# Minibinder swaps against a bacterial histidine kinase

Target, a bacterial histidine kinase or one domain of it: MPRISDKVATAVYRITQESLTNVARHSGASRVDVFLRADDGALLLTVEDDGRGFDPDRLGESGGLGVIGMRERASLIGGTLSIGSRPGGGVRIDLNVPLDVAQGEPA

Starting binder: QNEEEEEEEEEEEEEEERRRGRILIITIRIEFDKKDGDEDELEVKIIFEMMLDGKKKVKVIFSIPIKPDDPEKIVKFLTKLLEKLLRLQ

The two are predicted to dock like this:
Amino acid sequence: MPRISDKVATAVYRITQESLTNVARHSGASRVDVFLRADDGALLLTVEDDGRGFDPDRLGESGGLGVIGMRERASLIGGTLSIGSRPGGGVRIDLNVPLDVAQGEPA
Amino acid sequence: QNEEEEEEEEEEEEEEERRRGRILIITIRIEFDKKDGDEDELEVKIIFEMMLDGKKKVKVIFSIPIKPDDPEKIVKFLTKLLEKLLRLQ
Repeated sequence: MPRISDKVATAVYRITQESLTNVARHSGASRVDVFLRADDGALLLTVEDDGRGFDPDRLGESGGLGVIGMRERASLIGGTLSIGSRPGGGVRIDLNVPLDVAQGEPA
Repeated sequence: QNEEEEEEEEEEEEEEERRRGRILIITIRIEFDKKDGDEDELEVKIIFEMMLDGKKKVKVIFSIPIKPDDPEKIVKFLTKLLEKLLRLQ
């Protein structure tokens, strides 16, 4: 098993829980897929549903989904959270957490 | 203590030594289906799969009827299981 710190495990757990709760409470989805891959260099988490989604161009449409809080949790562990959606196209959340402290710099 | 068990144990030990750069993959698919003629129940199919270093370690497929107010219990169970896997490793 890759080594995962307690802070990373907690953030992944809470982001996954919030994402799945959004699906259960808000999405009307018929399907949710959760994908996690972890190795010594990174942890990747994807949660994707086929529900009603939201319009990312409208101010505040993602406000009830806890996206700001999830981004803050991702940032605290050195990760990046991306969220994608469109009306009728579900919601997809991607978390990328580098686990190697020696990260490459942008070229 | 038969010879087949001993050979399998040796192979398992060699694979554990090769696991220093381990790769964990977990997939969970949750499908919700409204049962015909029953407004108070959903059928939930869950496919859980865990792979470690390219080997399938767990695959579970099950379906259960759930009332509309129960989906959060499944969410809590699945996320707690995920947390335990991440911390115990």

Every structure and binding outcome here comes from prediction rather than measurement.

## Valine in place of Arg20, aspartate in place of Leu52, glutamate in place of Arg87

Binder Arg87 forms a salt bridge with target Asp6, touches Ala9 and hydrogen-bonds to Thr10. Binder Leu52 meets target Met1, while Arg20 has no steady partner.

Predicted affinity after these swaps stands far below that of the starting design, which is retained. None of the new residues holds a target contact. Glu87 may be repelled by target Asp6, though this trial cannot separate the swaps.

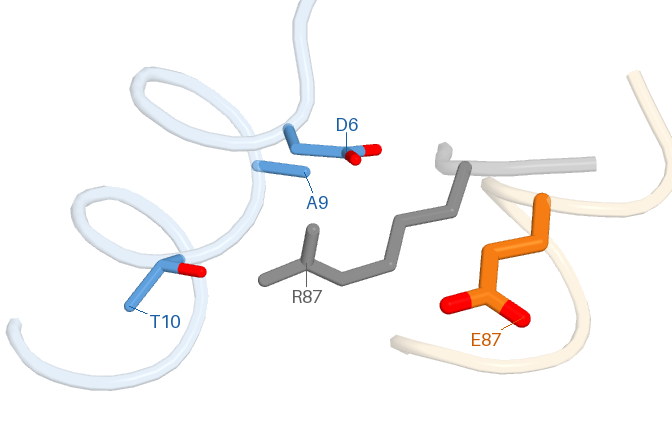
Glutamate (orange) in place of binder Arg87 (gray), with target Asp6, Ala9 and Thr10 (blue). Throughout, dashed lines are the polar contacts of just the one model drawn; the discussion ignores those that don't recur across predictions.

## Glutamate in place of Arg29, glutamine in place of Leu82, lysine in place of Arg87

Binder Arg29 pairs with target Asp33 while lying against the like-charged Arg31. On the binder's second helix, Leu82 touches target Thr16 and Arg87 pairs with target Asp6.

The change seems to hurt predicted binding badly and is dropped. The binder cannot be placed confidently, so its new contacts are unknown. An acid facing target Asp33 and the loss of a hydrophobic leucine are both plausible causes.

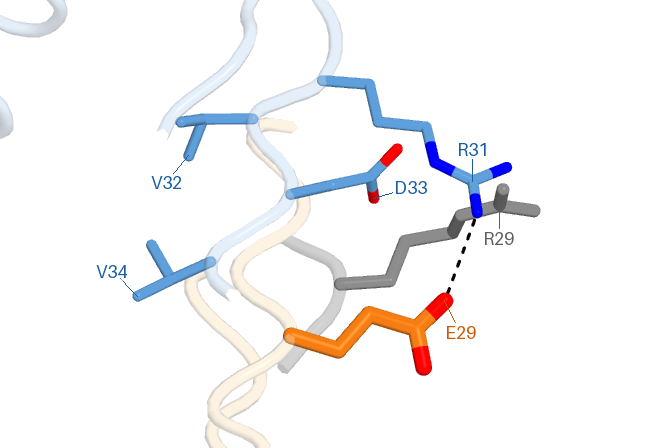
Glutamate in place of binder Arg29, with target Arg31 through Val34.

## Methionine in place of Phe62, threonine in place of Lys76, lysine in place of Arg87

Binder Phe62 has no steady target contact, Lys76 grazes target Gln17, and Arg87 engages target Asp6, Ala9 and Thr10.

Set against the starting design, this variant is indistinguishable in predicted binding and is not kept. Met62 and Thr76 add no contacts. Lys87 rests against target Asp6 and Ala9 without the salt bridge or hydrogen bond, suggesting that those bonds are dispensable.

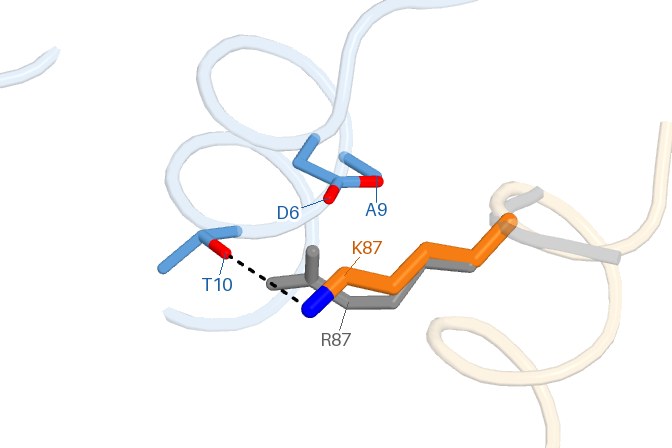
Lysine in place of binder Arg87, with target Asp6, Ala9 and Thr10.

## Serine in place of Ile23, isoleucine in place of Val75, aspartate in place of Lys76

Binder loop residue Ile23 touches target Arg37. In the second helix, Val75 meets target Gln17 and Leu20, while Lys76 only brushes Gln17.

The outcome is a predicted gain in binding, and all three swaps carry forward. Ser23 meets target Asp39, Ile75 keeps valine's partners, and Asp76 hydrogen-bonds to target Gln17. Binder Leu82 also reaches target Leu36. The larger isoleucine may seat the helix more snugly, but no swap can be credited alone.

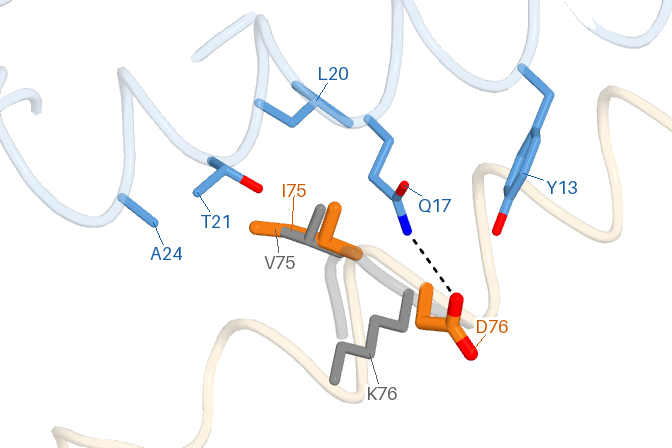
Isoleucine in place of binder Val75 and aspartate in place of Lys76, with target Tyr13, Gln17 and Leu20.

## Tryptophan in place of Ile30, methionine in place of Pro71

Ile30, on the binder's first strand, touches target Leu20 and Val32 and shares a backbone hydrogen bond with Val32. Helix residue Pro71 meets target Ala24.

Predicted affinity stands level with that of the best design so far, which stays unchanged. Trp30 keeps target Val32 but loses Leu20, and Met71 still meets target Ala24. The preserved backbone pairing may explain why the extra bulk is tolerated.

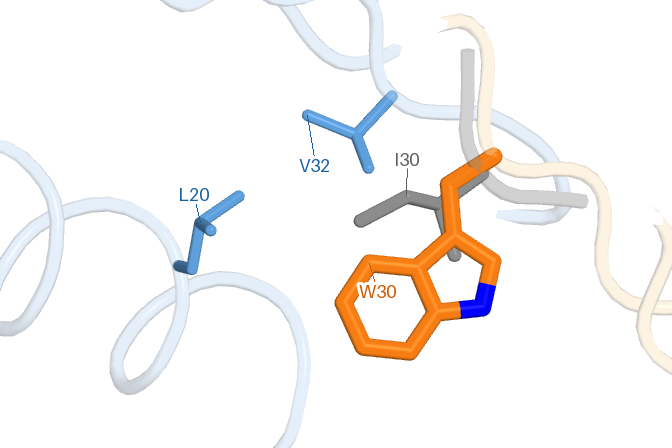
Tryptophan in place of binder Ile30, with target Leu20 and Val32.

## Tyrosine in place of Phe32, tyrosine in place of Thr79

Binder strand residue Phe32 touches target Ser30 and Val32, pairing backbones with Ser30. Helix residue Thr79 nestles among target Tyr13, Thr16 and Gln17.

These swaps seem to hurt modelled binding severely and are discarded. Tyr32 keeps target Ser30 but loses Val32, and Tyr79 retains only target Tyr13. A ring may be too large between the helices, or the added hydroxyl at position 32 may suit its nonpolar neighbour poorly.

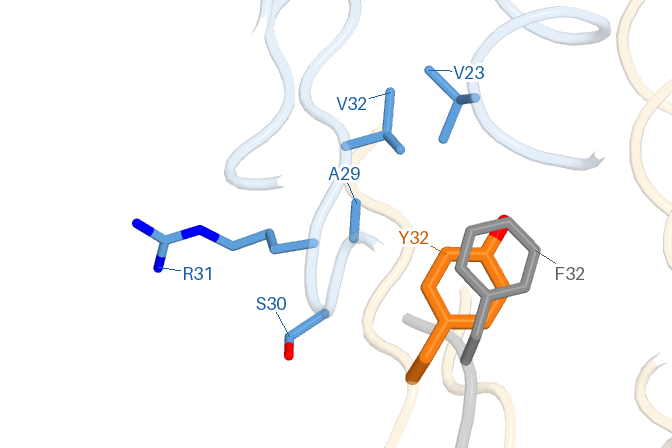
Tyrosine in place of binder Phe32, with target Val23, Ser30 and Val32.

## Phenylalanine in place of Ile26, tyrosine in place of Gln89

Binder strand residue Ile26 lies against target Leu36 and bonds to its backbone. The binder's last residue, Gln89, hydrogen-bonds to target Arg3 and touches Ile4.

Compared with the best design so far, this variant has inferior predicted binding and is dropped. Phe26 keeps isoleucine's contacts, while Tyr89 covers target Arg3, Ile4 and Ala38 and bonds to the Ala38 backbone. Binder Asp76, Glu83 and Leu86 lose contacts, hinting at a shifted helix, but which ring is responsible is unclear.

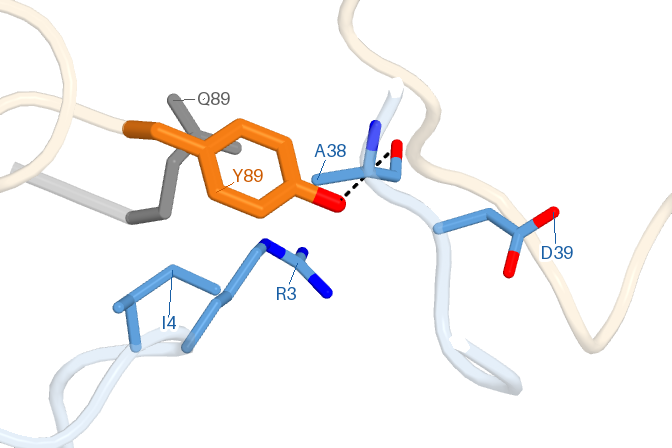
Tyrosine in place of binder Gln89, with target Arg3, Ile4 and Ala38.

## Tyrosine in place of Thr27, phenylalanine in place of Gln89

Binder strand residue Thr27 touches target Phe35, and Gln89 engages target Arg3 and Ile4.

The result is a gain in computed binding, and both swaps are kept. Tyr27 hydrogen-bonds to target Asp33. Phe89 gives up glutamine's hydrogen bonds and lies across target Arg3, Ile4 and Ala38. The new polar bond, the broader nonpolar contact, or both could account for the gain.

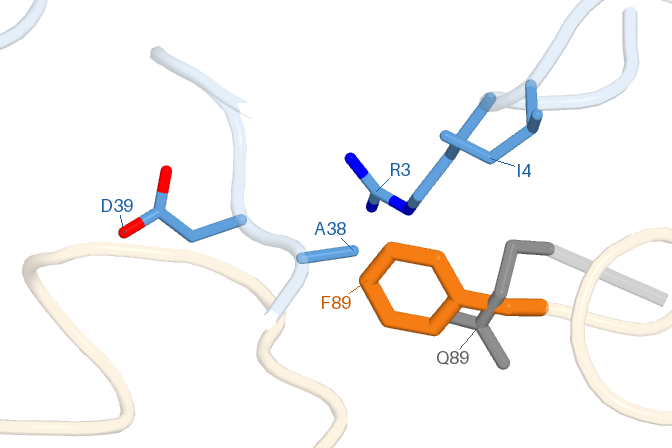
Phenylalanine in place of binder Gln89, with target Arg3, Ile4 and Ala38.

## Glycine in place of Arg20, methionine in place of Leu82, lysine in place of Arg87

Arg20, in the binder's first helix, grazes target Asp40. Leu82 touches target Thr16 and Leu36, and Arg87 bonds to target Asp6 and Thr10.

Expected affinity is about level with that of the best design so far, so nothing carries forward. Gly20 has no steady partner, Met82 keeps leucine's contacts, and Lys87 again touches target Asp6 and Ala9. Methionine appears to be an adequate hydrophobic substitute.

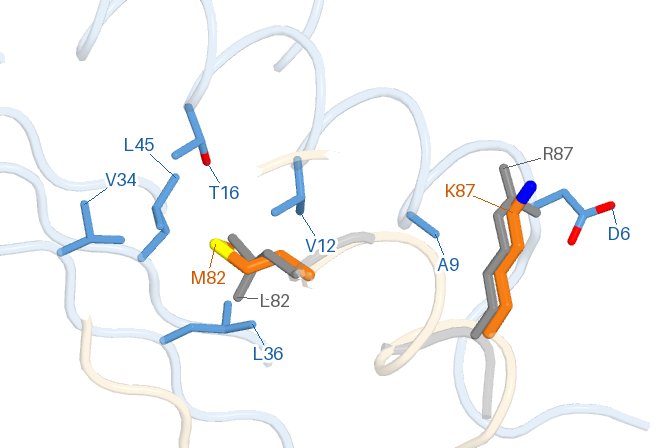
Lysine in place of binder Arg87 and methionine in place of Leu82, with target Asp6, Ala9, Thr16 and Leu36.

## Leucine in place of Pro65, serine in place of Lys80, isoleucine in place of Glu83

Pro65, on the binder's third strand, has no lasting target contact. Helix residues Lys80 and Glu83 both touch target Tyr13, and Glu83 also meets target Ala9.

The swaps seem to do nothing for predicted binding and are set aside. Leu65 stays unengaged, Ser80 scarcely reaches target Tyr13, and Ile83 keeps glutamate's partners. Position 83 probably needs no charge to make these contacts.

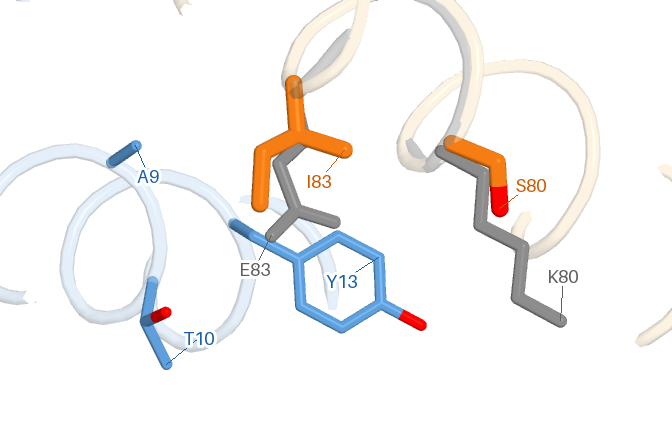
Isoleucine in place of binder Glu83 and serine in place of Lys80, with target Ala9, Thr10 and Tyr13.

## Lysine in place of Arg22, lysine in place of Phe89

Binder loop residue Arg22 sits against the like-charged target Arg3. Phe89 covers target Arg3, Ile4 and Ala38.

Against the best design so far, the variant's computed binding is inferior, and it is dropped. Lys22 shifts to target Met1 and Pro2, while Lys89 holds no steady contact. Losing the ring and adding positive charge near target Arg3 is a likely cause, although Lys22 may contribute.

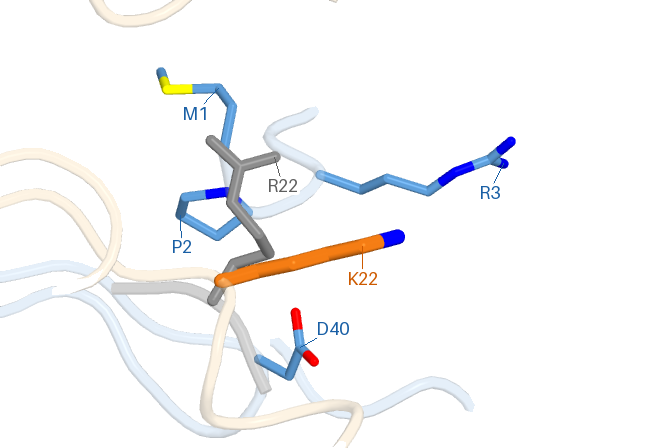
Lysine in place of binder Arg22, with target Met1, Pro2 and Arg3.

## Glycine in place of Arg20, tyrosine in place of Val58, isoleucine in place of Glu83

Binder Arg20 brushes target Asp40, third-strand Val58 has no steady partner, and Glu83 touches target Ala9 and Tyr13.

The outcome is no real change in predicted binding, and the swaps are not kept. Gly20 and Tyr58 make no lasting contact, which probably explains their tolerance. Ile83 again preserves glutamate's contacts.

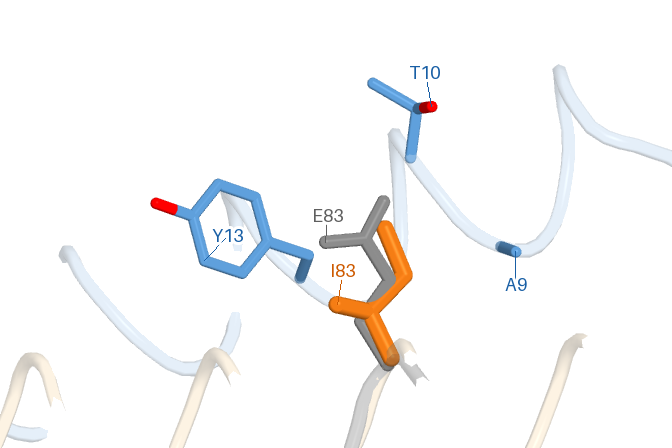
Isoleucine in place of binder Glu83, with target Ala9, Thr10 and Tyr13.

## Methionine in place of Leu82, isoleucine in place of Glu83

Binder Leu82 rests on target Thr16 and Leu36, and its neighbour Glu83 on target Ala9 and Tyr13.

Modelled affinity stands level with that of the best design so far, which is retained. Met82 keeps the same partners, while Ile83 meets target Val12 and Tyr13. A more hydrophobic surface here apparently brings no net benefit.

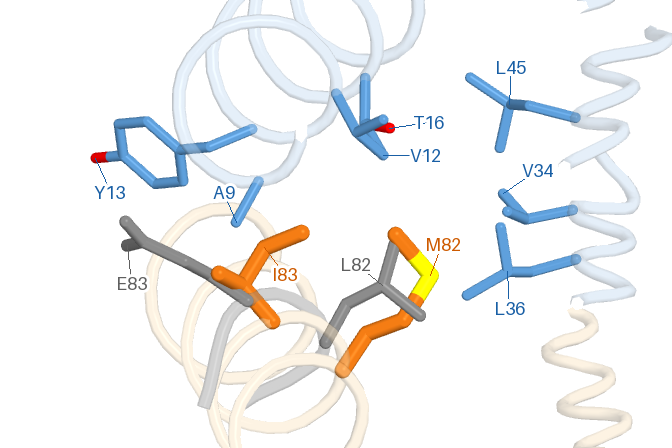
Methionine in place of binder Leu82 and isoleucine in place of Glu83, with target Val12, Tyr13, Thr16 and Leu36.

## Lysine in place of Arg19, leucine in place of Glu72, valine in place of Asp76

Binder Arg19, in the first helix, has no steady partner. In the second, Glu72 forms a salt bridge with target Arg25, and Asp76 hydrogen-bonds to target Tyr13 and Gln17.

The change seems to leave predicted binding as it is and is not adopted. Lys19 remains unengaged, Leu72 touches target Thr21, and Val76 just reaches target Gln17, which now hydrogen-bonds to binder Thr79. Either the lost polar bonds matter little or the new contacts offset them.

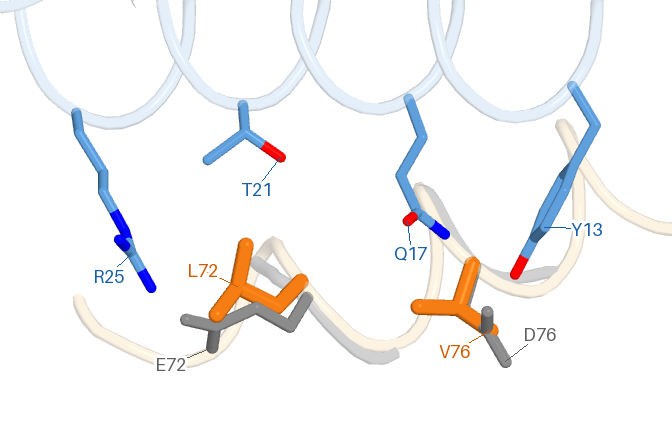
Leucine in place of binder Glu72 and valine in place of Asp76, with target Tyr13, Gln17, Thr21 and Arg25.

## Isoleucine in place of Leu24, valine in place of Ile25

On the binder's first strand, Leu24 pairs backbones with target Ala38, and Ile25 touches target Phe35 and Arg37.

Set beside the best design so far, this variant is indistinguishable in computed binding and is left behind. Ile24 keeps the backbone bond and leans on target Ala38, while Val25 keeps its predecessor's partners. Both side chains suit strands, which likely preserves the pairing.

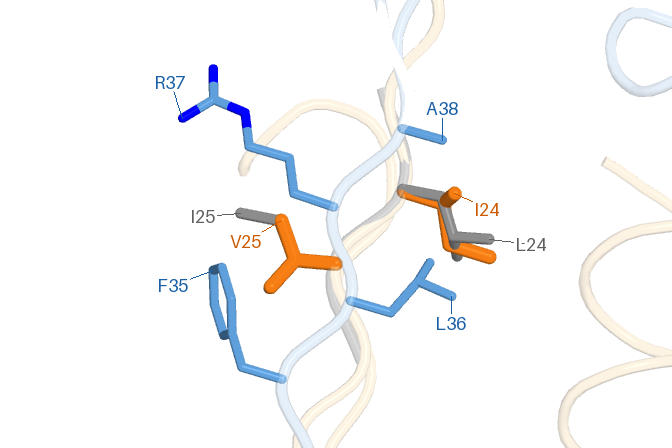
Isoleucine in place of binder Leu24 and valine in place of Ile25, with target Phe35 through Ala38.

## Histidine in place of Arg19, tyrosine in place of Arg20, arginine in place of Phe89

Binder Arg19 lacks a steady contact, Arg20 grazes target Asp40, and Phe89 covers target Arg3, Ile4 and Ala38.

The outcome is a predicted loss of binding, so the swaps are dropped. His19 brushes target Asp40, Tyr20 is unengaged, and Arg89 only skims target Pro2, Arg3 and Ile4. Like lysine, arginine seems poorly suited to this partly nonpolar, partly positive patch, though neither is tested alone.

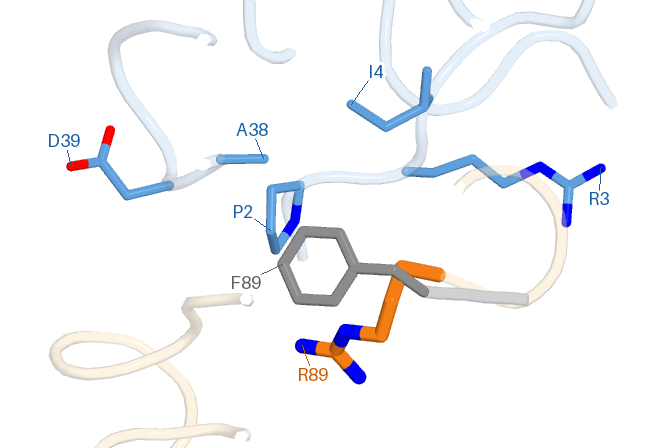
Arginine in place of binder Phe89, with target Pro2, Arg3, Ile4 and Ala38.

## Histidine in place of Ser23, lysine in place of Arg29, phenylalanine in place of Arg87

Binder Ser23 lightly touches target Ala38 and Asp39. Binder Arg29 and Arg87 form salt bridges with target Asp33 and Asp6, respectively.

Predicted affinity falls far below that of the best design so far, and the variant is discarded. His23 meets target Asp39, Lys29 stays beside target Arg31 without the compensating salt bridge, and Phe87 hardly reaches target Pro2 and Asp6. Unbalanced repulsion at position 29 or the lost positive charge at 87 could explain the drop.

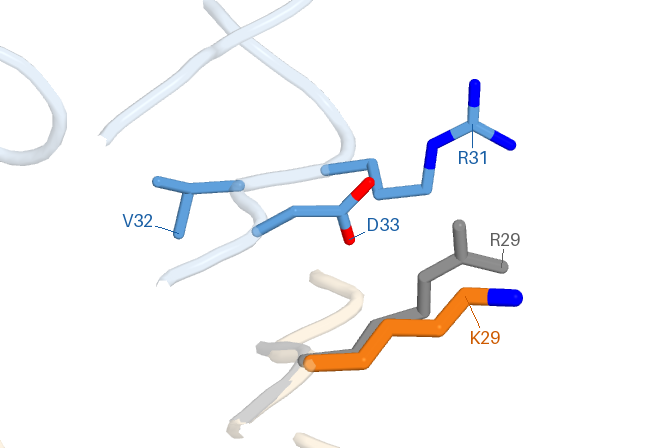
Lysine in place of binder Arg29, with target Arg31, Val32 and Asp33.

## The final design and what this target wants

The best design overall: QNEEEEEEEEEEEEEEERRRGRSLIIYIRIEFDKKDGDEDELEVKIIFEMMLDGKKKVKVIFSIPIKPDDPEKIIDFLTKLLEKLLRLF

It carries Ser23, Tyr27, Ile75, Asp76 and Phe89. Its predicted binding is far better than the starting design's, and its interface is modelled with confidence.

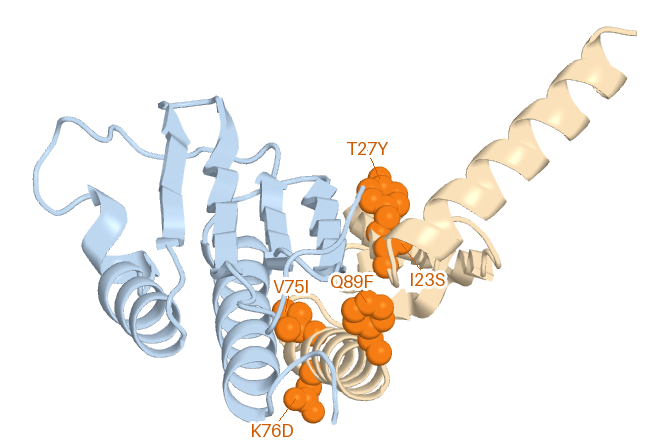
The final complex, with the target pale blue, the binder pale orange and side chains that differ from the start as orange spheres.

The predictions favor a binder strand, positions 24 to 32, whose backbone pairs with target Ser30 through Ala38. Branched nonpolar residues suit positions 24 to 26, and isoleucine or tryptophan fits at 30. Binder Tyr27 and Arg29 supply polar partners for target Asp33.

Alongside the strand, they favor a helix with hydrophobic residues at 75, 82 and 86, a compact threonine at 79, and arginine or lysine at 87 facing target Asp6. Phenylalanine at 89 covers target Arg3, Ile4 and Ala38. Binder positions 72, 76, 80 and 83 tolerate losing their charges.

The predictions disfavor replacing binder Arg29 with glutamate or lysine, putting glutamate or phenylalanine at 87, and placing a positive charge at 89. They also disfavor Tyr32 together with Tyr79, and Phe26 together with Tyr89. Because every trial combines swaps, these preferences for individual positions remain inferences.